# Changing a nanobody against a mitomycin resistance protein

The target is a bacterial mitomycin resistance protein, or possibly one domain of it.

Target sequence: MNPAKVDRARLHRLEDLPNIGKACAADLRLIGITTPAQLTGRDPYELYDLLCVATATRQDPCMIDVFVSIVRFMDGGPSQPWWAYTAERKARQAAQRQPSAR

Starting nanobody: QVQLVESGGGSVQAGGSLRLSCAASGYTSSIPIMGWFRQAPGKEREGVAALVRRTGLAYYADSVKGRFTVSLDNAKNTVYLQMNSLKPEDTALYYCAAFGWDPGPLLNAEFYDYWGQGTQVTVSA

Predicted complex (target, then binder):
């Protein structure tokens, strides 16, 4: 759903969550997430890894940003577009890298 | 620069077990996915297993499912392939590889940027 149209009082289906369409809702079901309530306290990076294995495919990294948006929303945060979290993910990924020998 | 060094290959009888090791150095803490591949003489290289480093979750080729297990020792930056119930058709040169940054299938060699030299596994009838 468009993050601007999300109503916290009407979270019945996965598609009621910010940034979640039919394709992403199907992906969440593949990894055992069938209701919005199941996202509370989950690690978005773990959800991404589960999806990669369930699909036998390294997924687009922006899927991490989508999962951050819905987990934080269910943990009480604001409804936000997924790209609001891209800089945070890139900073975390940079911190996990060691510099190459130059 | 990522460097991968396999060890643990050898000869065993059918039904036996071997454990392969892949010692990784360089950008090892930033590599999200490690893979095991094999190539028998006259055959194309095929994917055996892939390990997601962050969670230890793994995906296996159907031909090895239930017999092979991938694991990670973070302290040693070493990925293992435990091979049980070995069959003559498992005979191959086994490679460790590190996944690139592009999205793609976990068992497709084209998406792996760094490769070891390989270790030979020979299973006799």

The site comprises a helical stretch from target Tyr45 to Val53, a loop from Ala56 to Asp60, and a later helical patch around Gln96 and Arg97. Numbering runs sequentially along each chain, without an antibody scheme. All structures and outcomes here are computed predictions, plausible but untested by experiment.

Each design alters the working design, the best one so far, which begins as the starting nanobody.

## P32Y + P103F

Q: What happens when two binder prolines become aromatic?

A: Predicted affinity is much lower, and no reliable pose emerges. CDR1 Pro32 had grazed target Arg58, while CDR3 Pro103 lay against target Gln59 and Asp60. Larger rings could crowd the site, or losing proline could loosen the loops.

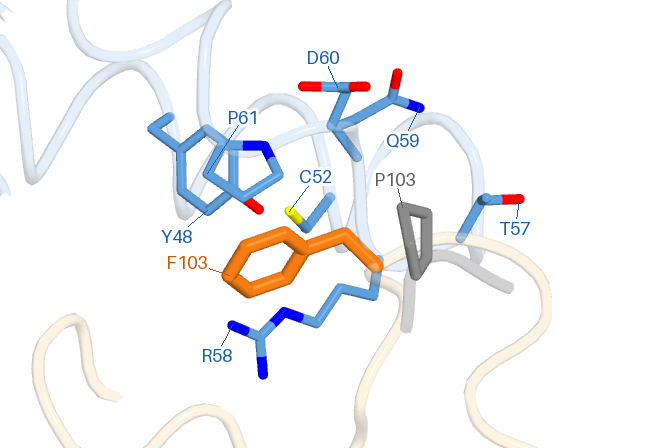
P103F overlaid on the earlier pose near target Gln59 and Asp60, with the old side chain gray, the new one orange and target residues blue. Each close-up shows one of several predicted models, with close polar atoms joined by dashes; some don't hold up in repeat predictions, and the text doesn't count them.

## Y59F + G104S

Q: What comes of removing a hydroxyl in CDR2 and adding one in CDR3?

A: Predicted affinity falls sharply, leaving the placement uncertain. Binder Tyr59 had packed against target Ala56, and binder Gly104 had made a backbone-to-backbone hydrogen bond with target Arg58. This pair cannot show which change matters.

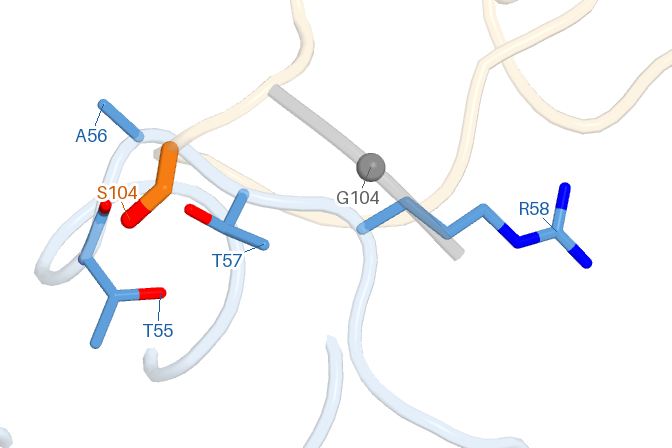
G104S overlaid on the earlier pose beside target Ala56, Thr57 and Arg58.

## G104S

Q: How does serine at binder position 104 fare alone?

A: It gives much lower predicted affinity and no dependable pose. Glycine lacks a side chain and adopts backbone angles that other residues resist. Either property could be needed for its close approach to target Arg58.

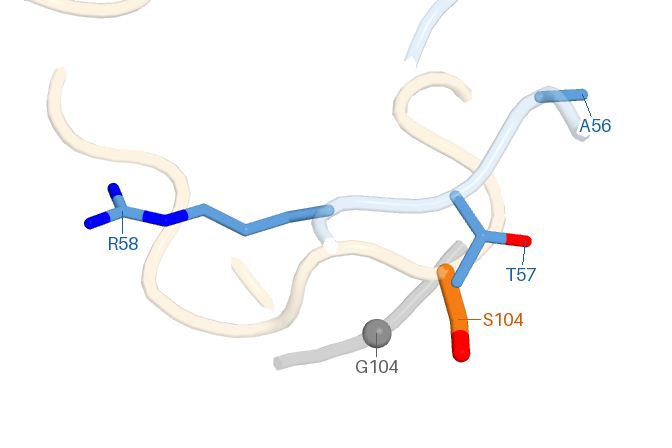
G104S on the earlier pose, with target Ala56, Thr57 and Arg58.

## I33L + L57N

Q: What if one hydrophobic contact is reshaped and another made polar?

A: Predicted affinity drops steeply, and the complex is unresolved. CDR1 Ile33 had rested on target Arg58, and CDR2 Leu57 on target Asp49 and Leu50. Asparagine may cover Leu50 poorly, though the different branching at binder 33 could also contribute.

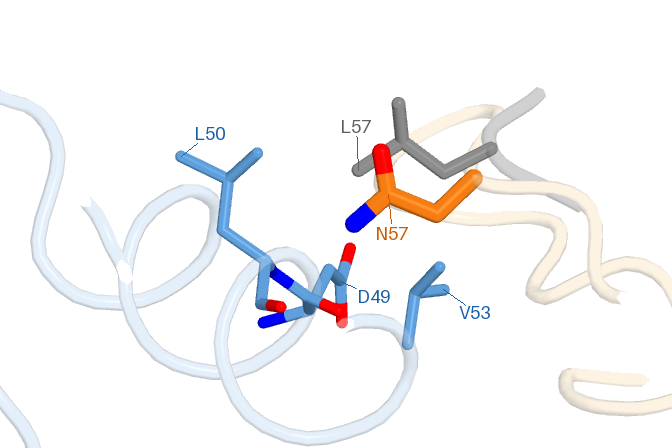
L57N overlaid on the earlier pose near target Asp49, Leu50 and Val53.

## S29N + R54Y

Q: What do an amide in CDR1 and an aromatic ring in CDR2 do?

A: The pair has far lower predicted affinity, without a trustworthy pose. Binder Ser29 had hydrogen-bonded to the backbone of target Gln96. Binder Arg54 had packed on target Tyr45 and formed a salt bridge with Asp49. Tyrosine cannot supply that charge, a plausible but unisolated cause.

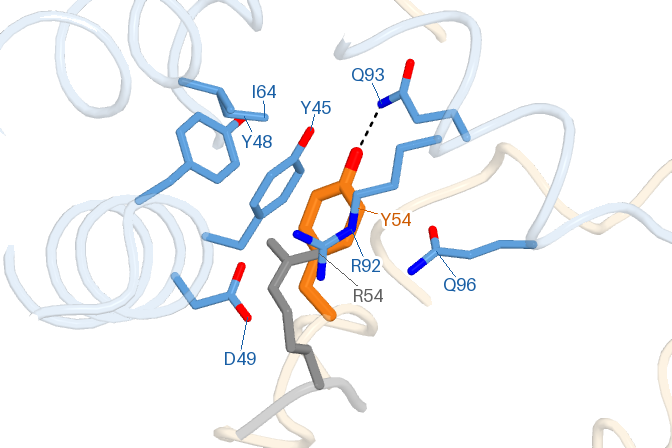
R54Y with nearby target residues including Tyr45 and Asp49.

## D102N

Q: What follows from neutralizing this CDR3 aspartate?

A: Predicted affinity is higher, and this becomes the working design. Binder residue 102 only brushes target Arg58 before and after, while binder Gly100 loses its backbone hydrogen bond to that arginine. These contacts do not explain the gain.

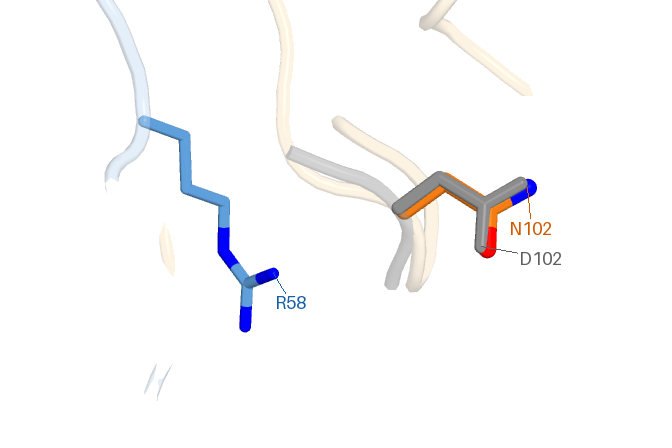
D102N beside target Arg58.

## S29D

Q: What does a negative charge at this CDR1 position do?

A: Predicted affinity is about the same, so Ser29 stays. The serine's hydrogen bond to the target Gln96 backbone gives way to a faint touch from aspartate, suggesting that the bond contributes little.

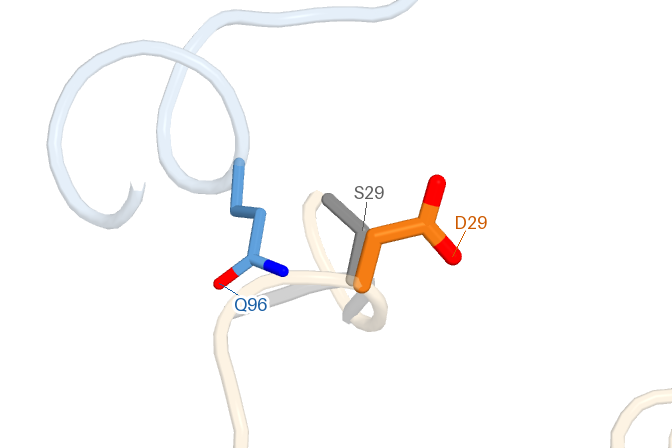
S29D beside target Gln96.

## G104R

Q: How does a long, charged side chain fare at binder 104?

A: Predicted affinity is far lower, with no settled pose. As with serine, replacing glycine probably disturbs the backbone pairing with target Arg58. Charge repulsion might add to the cost.

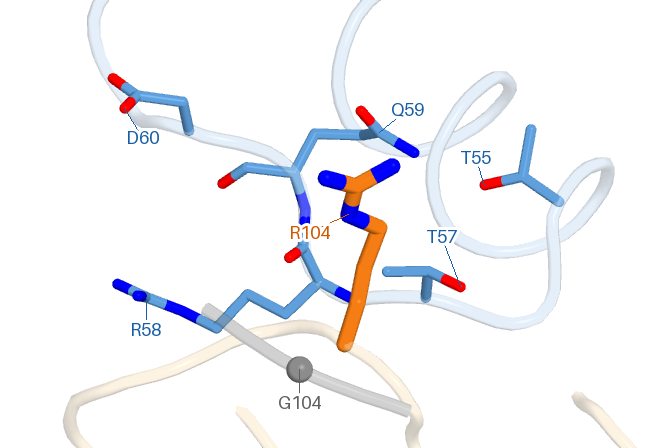
G104R overlaid on the earlier pose near target Thr57, Arg58 and Gln59.

## P32Q + E110R

Q: What happens with a CDR1 glutamine and a CDR3 charge reversal?

A: Predicted affinity plunges, and the nanobody cannot be placed reliably. Binder Pro32 packs on target Arg58 in the working design, whereas binder Glu110 has no lasting target contact. Any effect of the reversal may be indirect, through loop shape or overall charge.

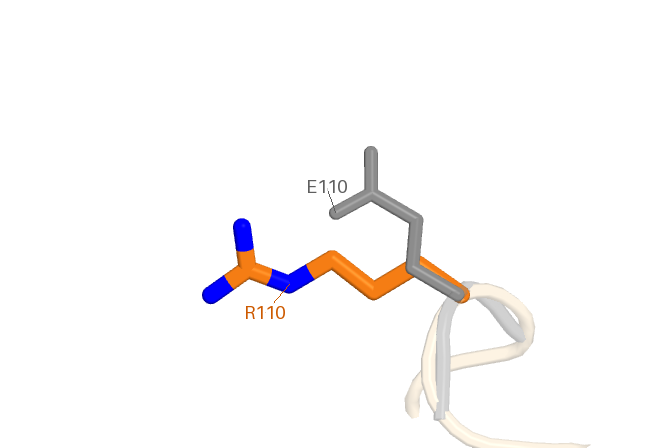
E110R overlaid on the earlier pose, with no target residue close enough to draw.

## L57S + G104N

Q: What if binder positions 57 and 104 both become polar?

A: The result is much lower predicted affinity and an uncertain pose. Serine offers less surface than leucine to target Asp49 and Leu50. Losing the glycine that pairs with target Arg58 may suffice, given the earlier single changes there.

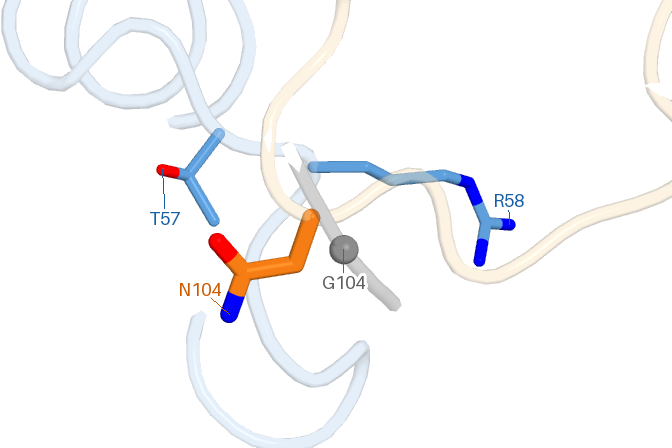
G104N overlaid on the earlier pose beside target Thr57 and Arg58.

## T55N + L57M

Q: How do two changes facing the target helix play out in CDR2?

A: Predicted affinity is much lower. Binder Asn55 keeps threonine's hydrogen bond to target Asp49 but loses its packing on Glu46. Binder Met57 retains leucine's contacts and also reaches target Val53. Elsewhere, binder Gly100 regains its bond to target Arg58, and binder Trp101 leaves target Arg97. These mixed shifts give no clear cause.

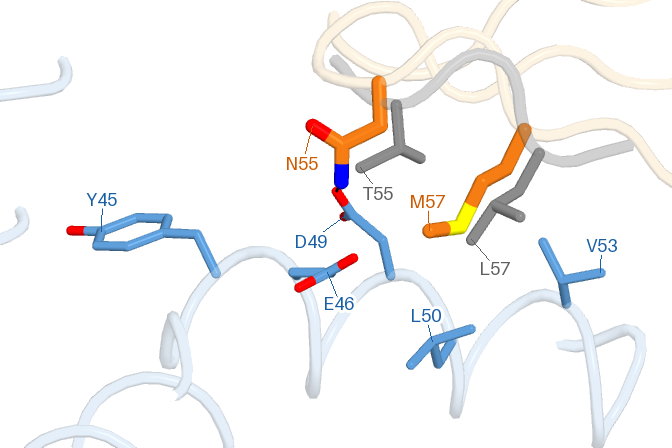
T55N + L57M with target Glu46, Asp49, Leu50 and Val53.

## G100D + G104F

Q: What happens when two CDR3 glycines gain side chains?

A: Predicted affinity is far lower, and no convincing complex forms. Binder Gly100 had lightly touched target Arg58, and Gly104 had bonded to its backbone. Phenylalanine fits the pattern at 104, so aspartate's own effect remains unknown.

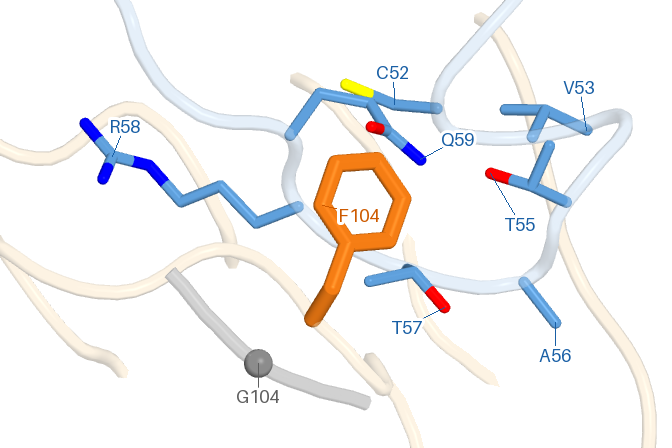
G104F overlaid on the earlier pose near target Ala56, Thr57 and Arg58.

## S29D + P32Q

Q: What do these two CDR1 changes do together?

A: They give higher predicted affinity, and both enter the working design. Binder Asp29 gives up serine's hydrogen bond, and Gln32 gives up proline's packing on target Arg58. Each just skims target Gln96, while binder Gly100 recovers its backbone bond to Arg58.

Since S29D alone made little difference, P32Q appears helpful alongside it, perhaps by letting the loops resettle. That casts suspicion on E110R in the earlier pair, without proving it responsible.

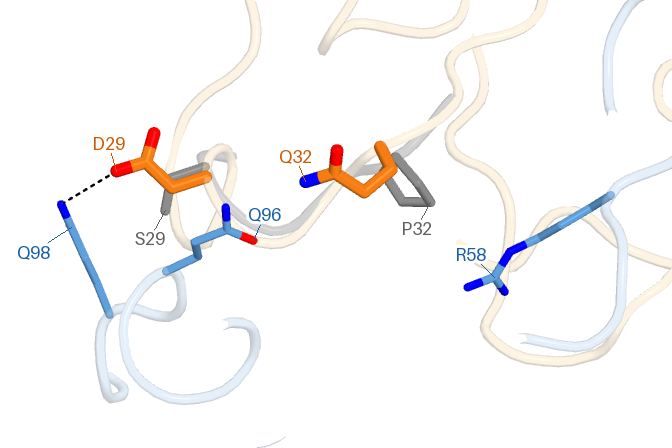
S29D + P32Q with target Arg58, Gln96 and Gln98.

## T55S + A109P

Q: What about a smaller CDR2 side chain and a new CDR3 proline?

A: Predicted affinity barely moves, and neither change is kept. Binder Ser55 preserves the hydrogen bond to target Asp49 without packing on Glu46, so that packing seems dispensable. Binder 109 stays clear of the target. Binder Gln32 gains a hydrogen bond to target Arg58, while binder Ser30 loses contact with target Arg97.

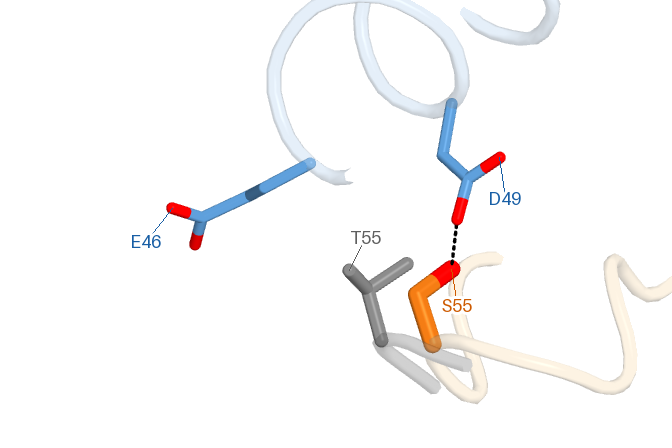
T55S beside target Glu46 and Asp49.

## Y27G + P105A

Q: What is the effect of removing two rings from the binder?

A: Predicted affinity is much lower, with the pose left in doubt. CDR1 Tyr27 had leaned on target Pro99, and CDR3 Pro105 had grazed target Ala56 and Thr57. Lost packing or greater loop flexibility could be responsible.

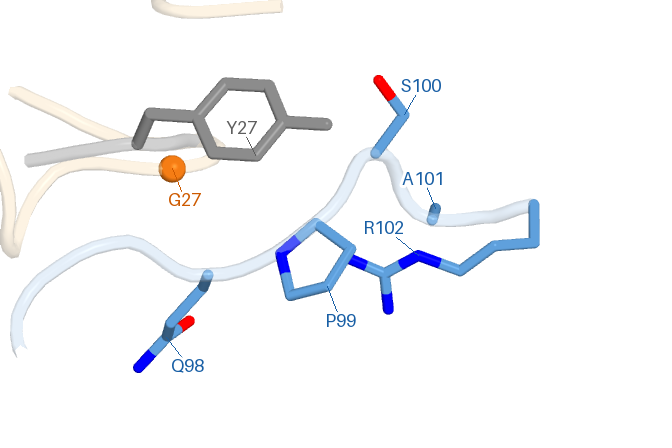
Y27G overlaid on the earlier pose near target Gln98 and Pro99.

## D29T + Y59F

Q: What happens when CDR1 gains a hydroxyl and CDR2 loses one?

A: Predicted affinity is essentially unchanged, and the working design stands. Unlike aspartate, binder Thr29 packs on target Gln96 and hydrogen-bonds to its backbone. Binder Phe59 rests on target Ala56 as tyrosine did, suggesting that the ring suffices.

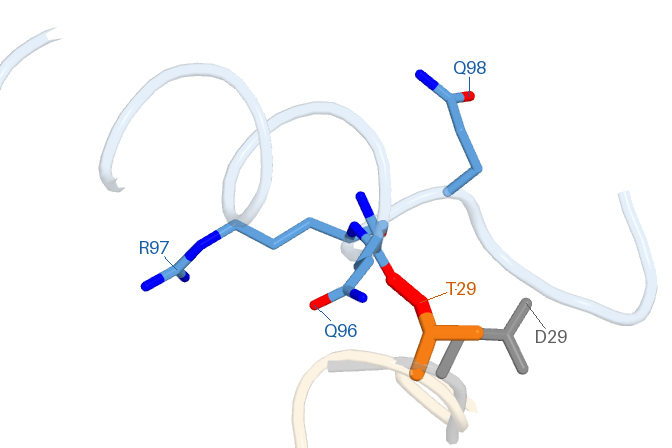
D29T with target Gln96, Arg97 and Gln98.

## Y27K + L57M

Q: How do flexible side chains fare at these two packing positions?

A: Predicted affinity ends up far lower. Binder Lys27 loses tyrosine's contact with target Pro99. Binder Met57 keeps target Leu50 but leaves Asp49, and binder Thr55 loses its hydrogen bond to Asp49. Methionine may fit this helix less well than leucine, though it is never tested alone.

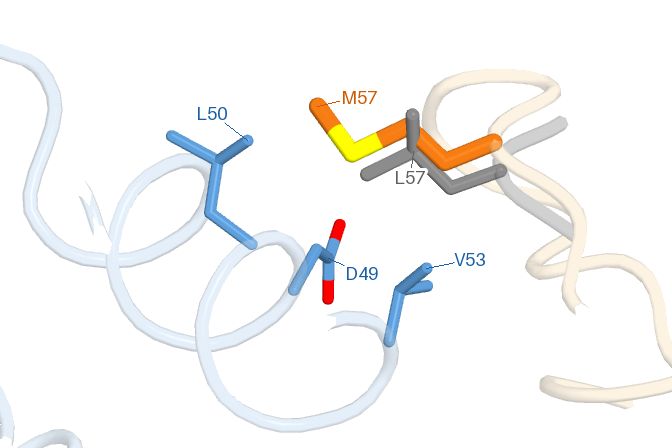
L57M with target Asp49, Leu50 and Val53.

## R53K + W101P

Q: What results from a conservative CDR2 swap and a proline for CDR3 tryptophan?

A: Predicted affinity is higher, and both changes are kept. Binder 53 makes no steady target contact as arginine or lysine. Binder 101 trades packing on target Arg97 for a backbone hydrogen bond to Arg58, which binder Gln32 now also bonds. Proline may hold its carbonyl in a useful orientation, but the two changes are not separated.

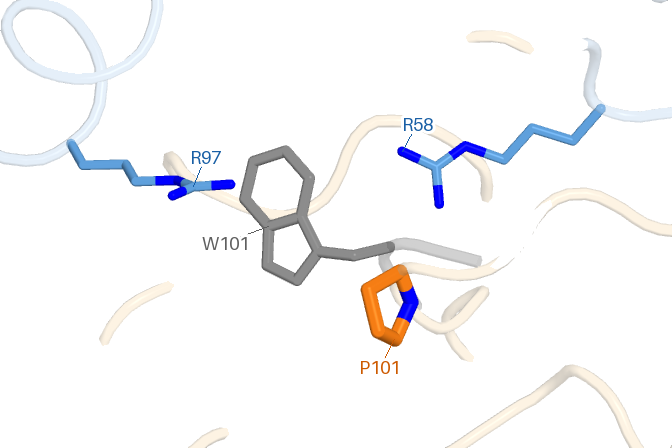
W101P with target Arg58 and Arg97.

## The resulting nanobody

The best design carries S29D + P32Q + R53K + W101P + D102N. Its modelled interface is confident, and its predicted affinity is much higher than at the start.

Final sequence: QVQLVESGGGSVQAGGSLRLSCAASGYTDSIQIMGWFRQAPGKEREGVAALVKRTGLAYYADSVKGRFTVSLDNAKNTVYLQMNSLKPEDTALYYCAAFGPNPGPLLNAEFYDYWGQGTQVTVSA

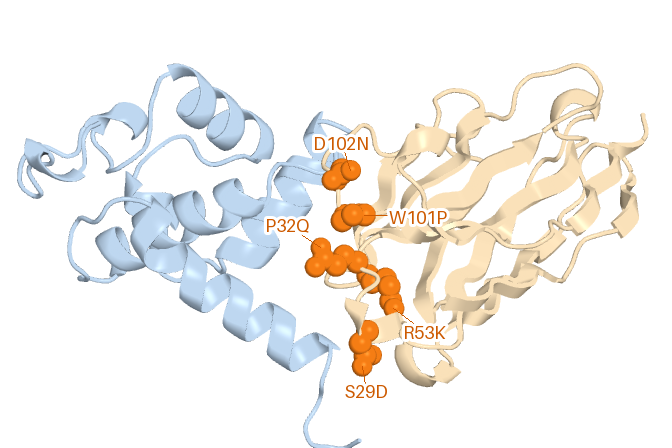
The final complex, with the target pale blue, the binder pale orange and side chains that differ from the start as orange spheres.

## What this target wants

The predictions favor a binder that surrounds target Arg58. Binder Gln32 and the backbones of Gly100, Pro101 and Gly104 hydrogen-bond to it, while Ile33 and Phe99 pack against it. Binder Leu106 pairs with the backbone of target Ala56 and covers that loop, and binder Pro103 rests on target Gln59 and Asp60. The clearest preference is glycine at binder 104: every design replacing it has much lower predicted affinity.

Around target Asp49, the models favor positively charged Arg54, a small hydroxyl side chain at 55, and hydrophobic Val52 and Leu57 on the binder. An aromatic ring at binder 59 suits target Ala56. Binder 29 accepts serine, threonine or aspartate, and neutral asparagine is preferred over aspartate at 102.

Above all, the predictions argue against a side chain at binder 104. They also discourage replacing binder Tyr27, Arg54 or Leu57, or reversing the charge of Glu110, although that evidence comes only from paired changes.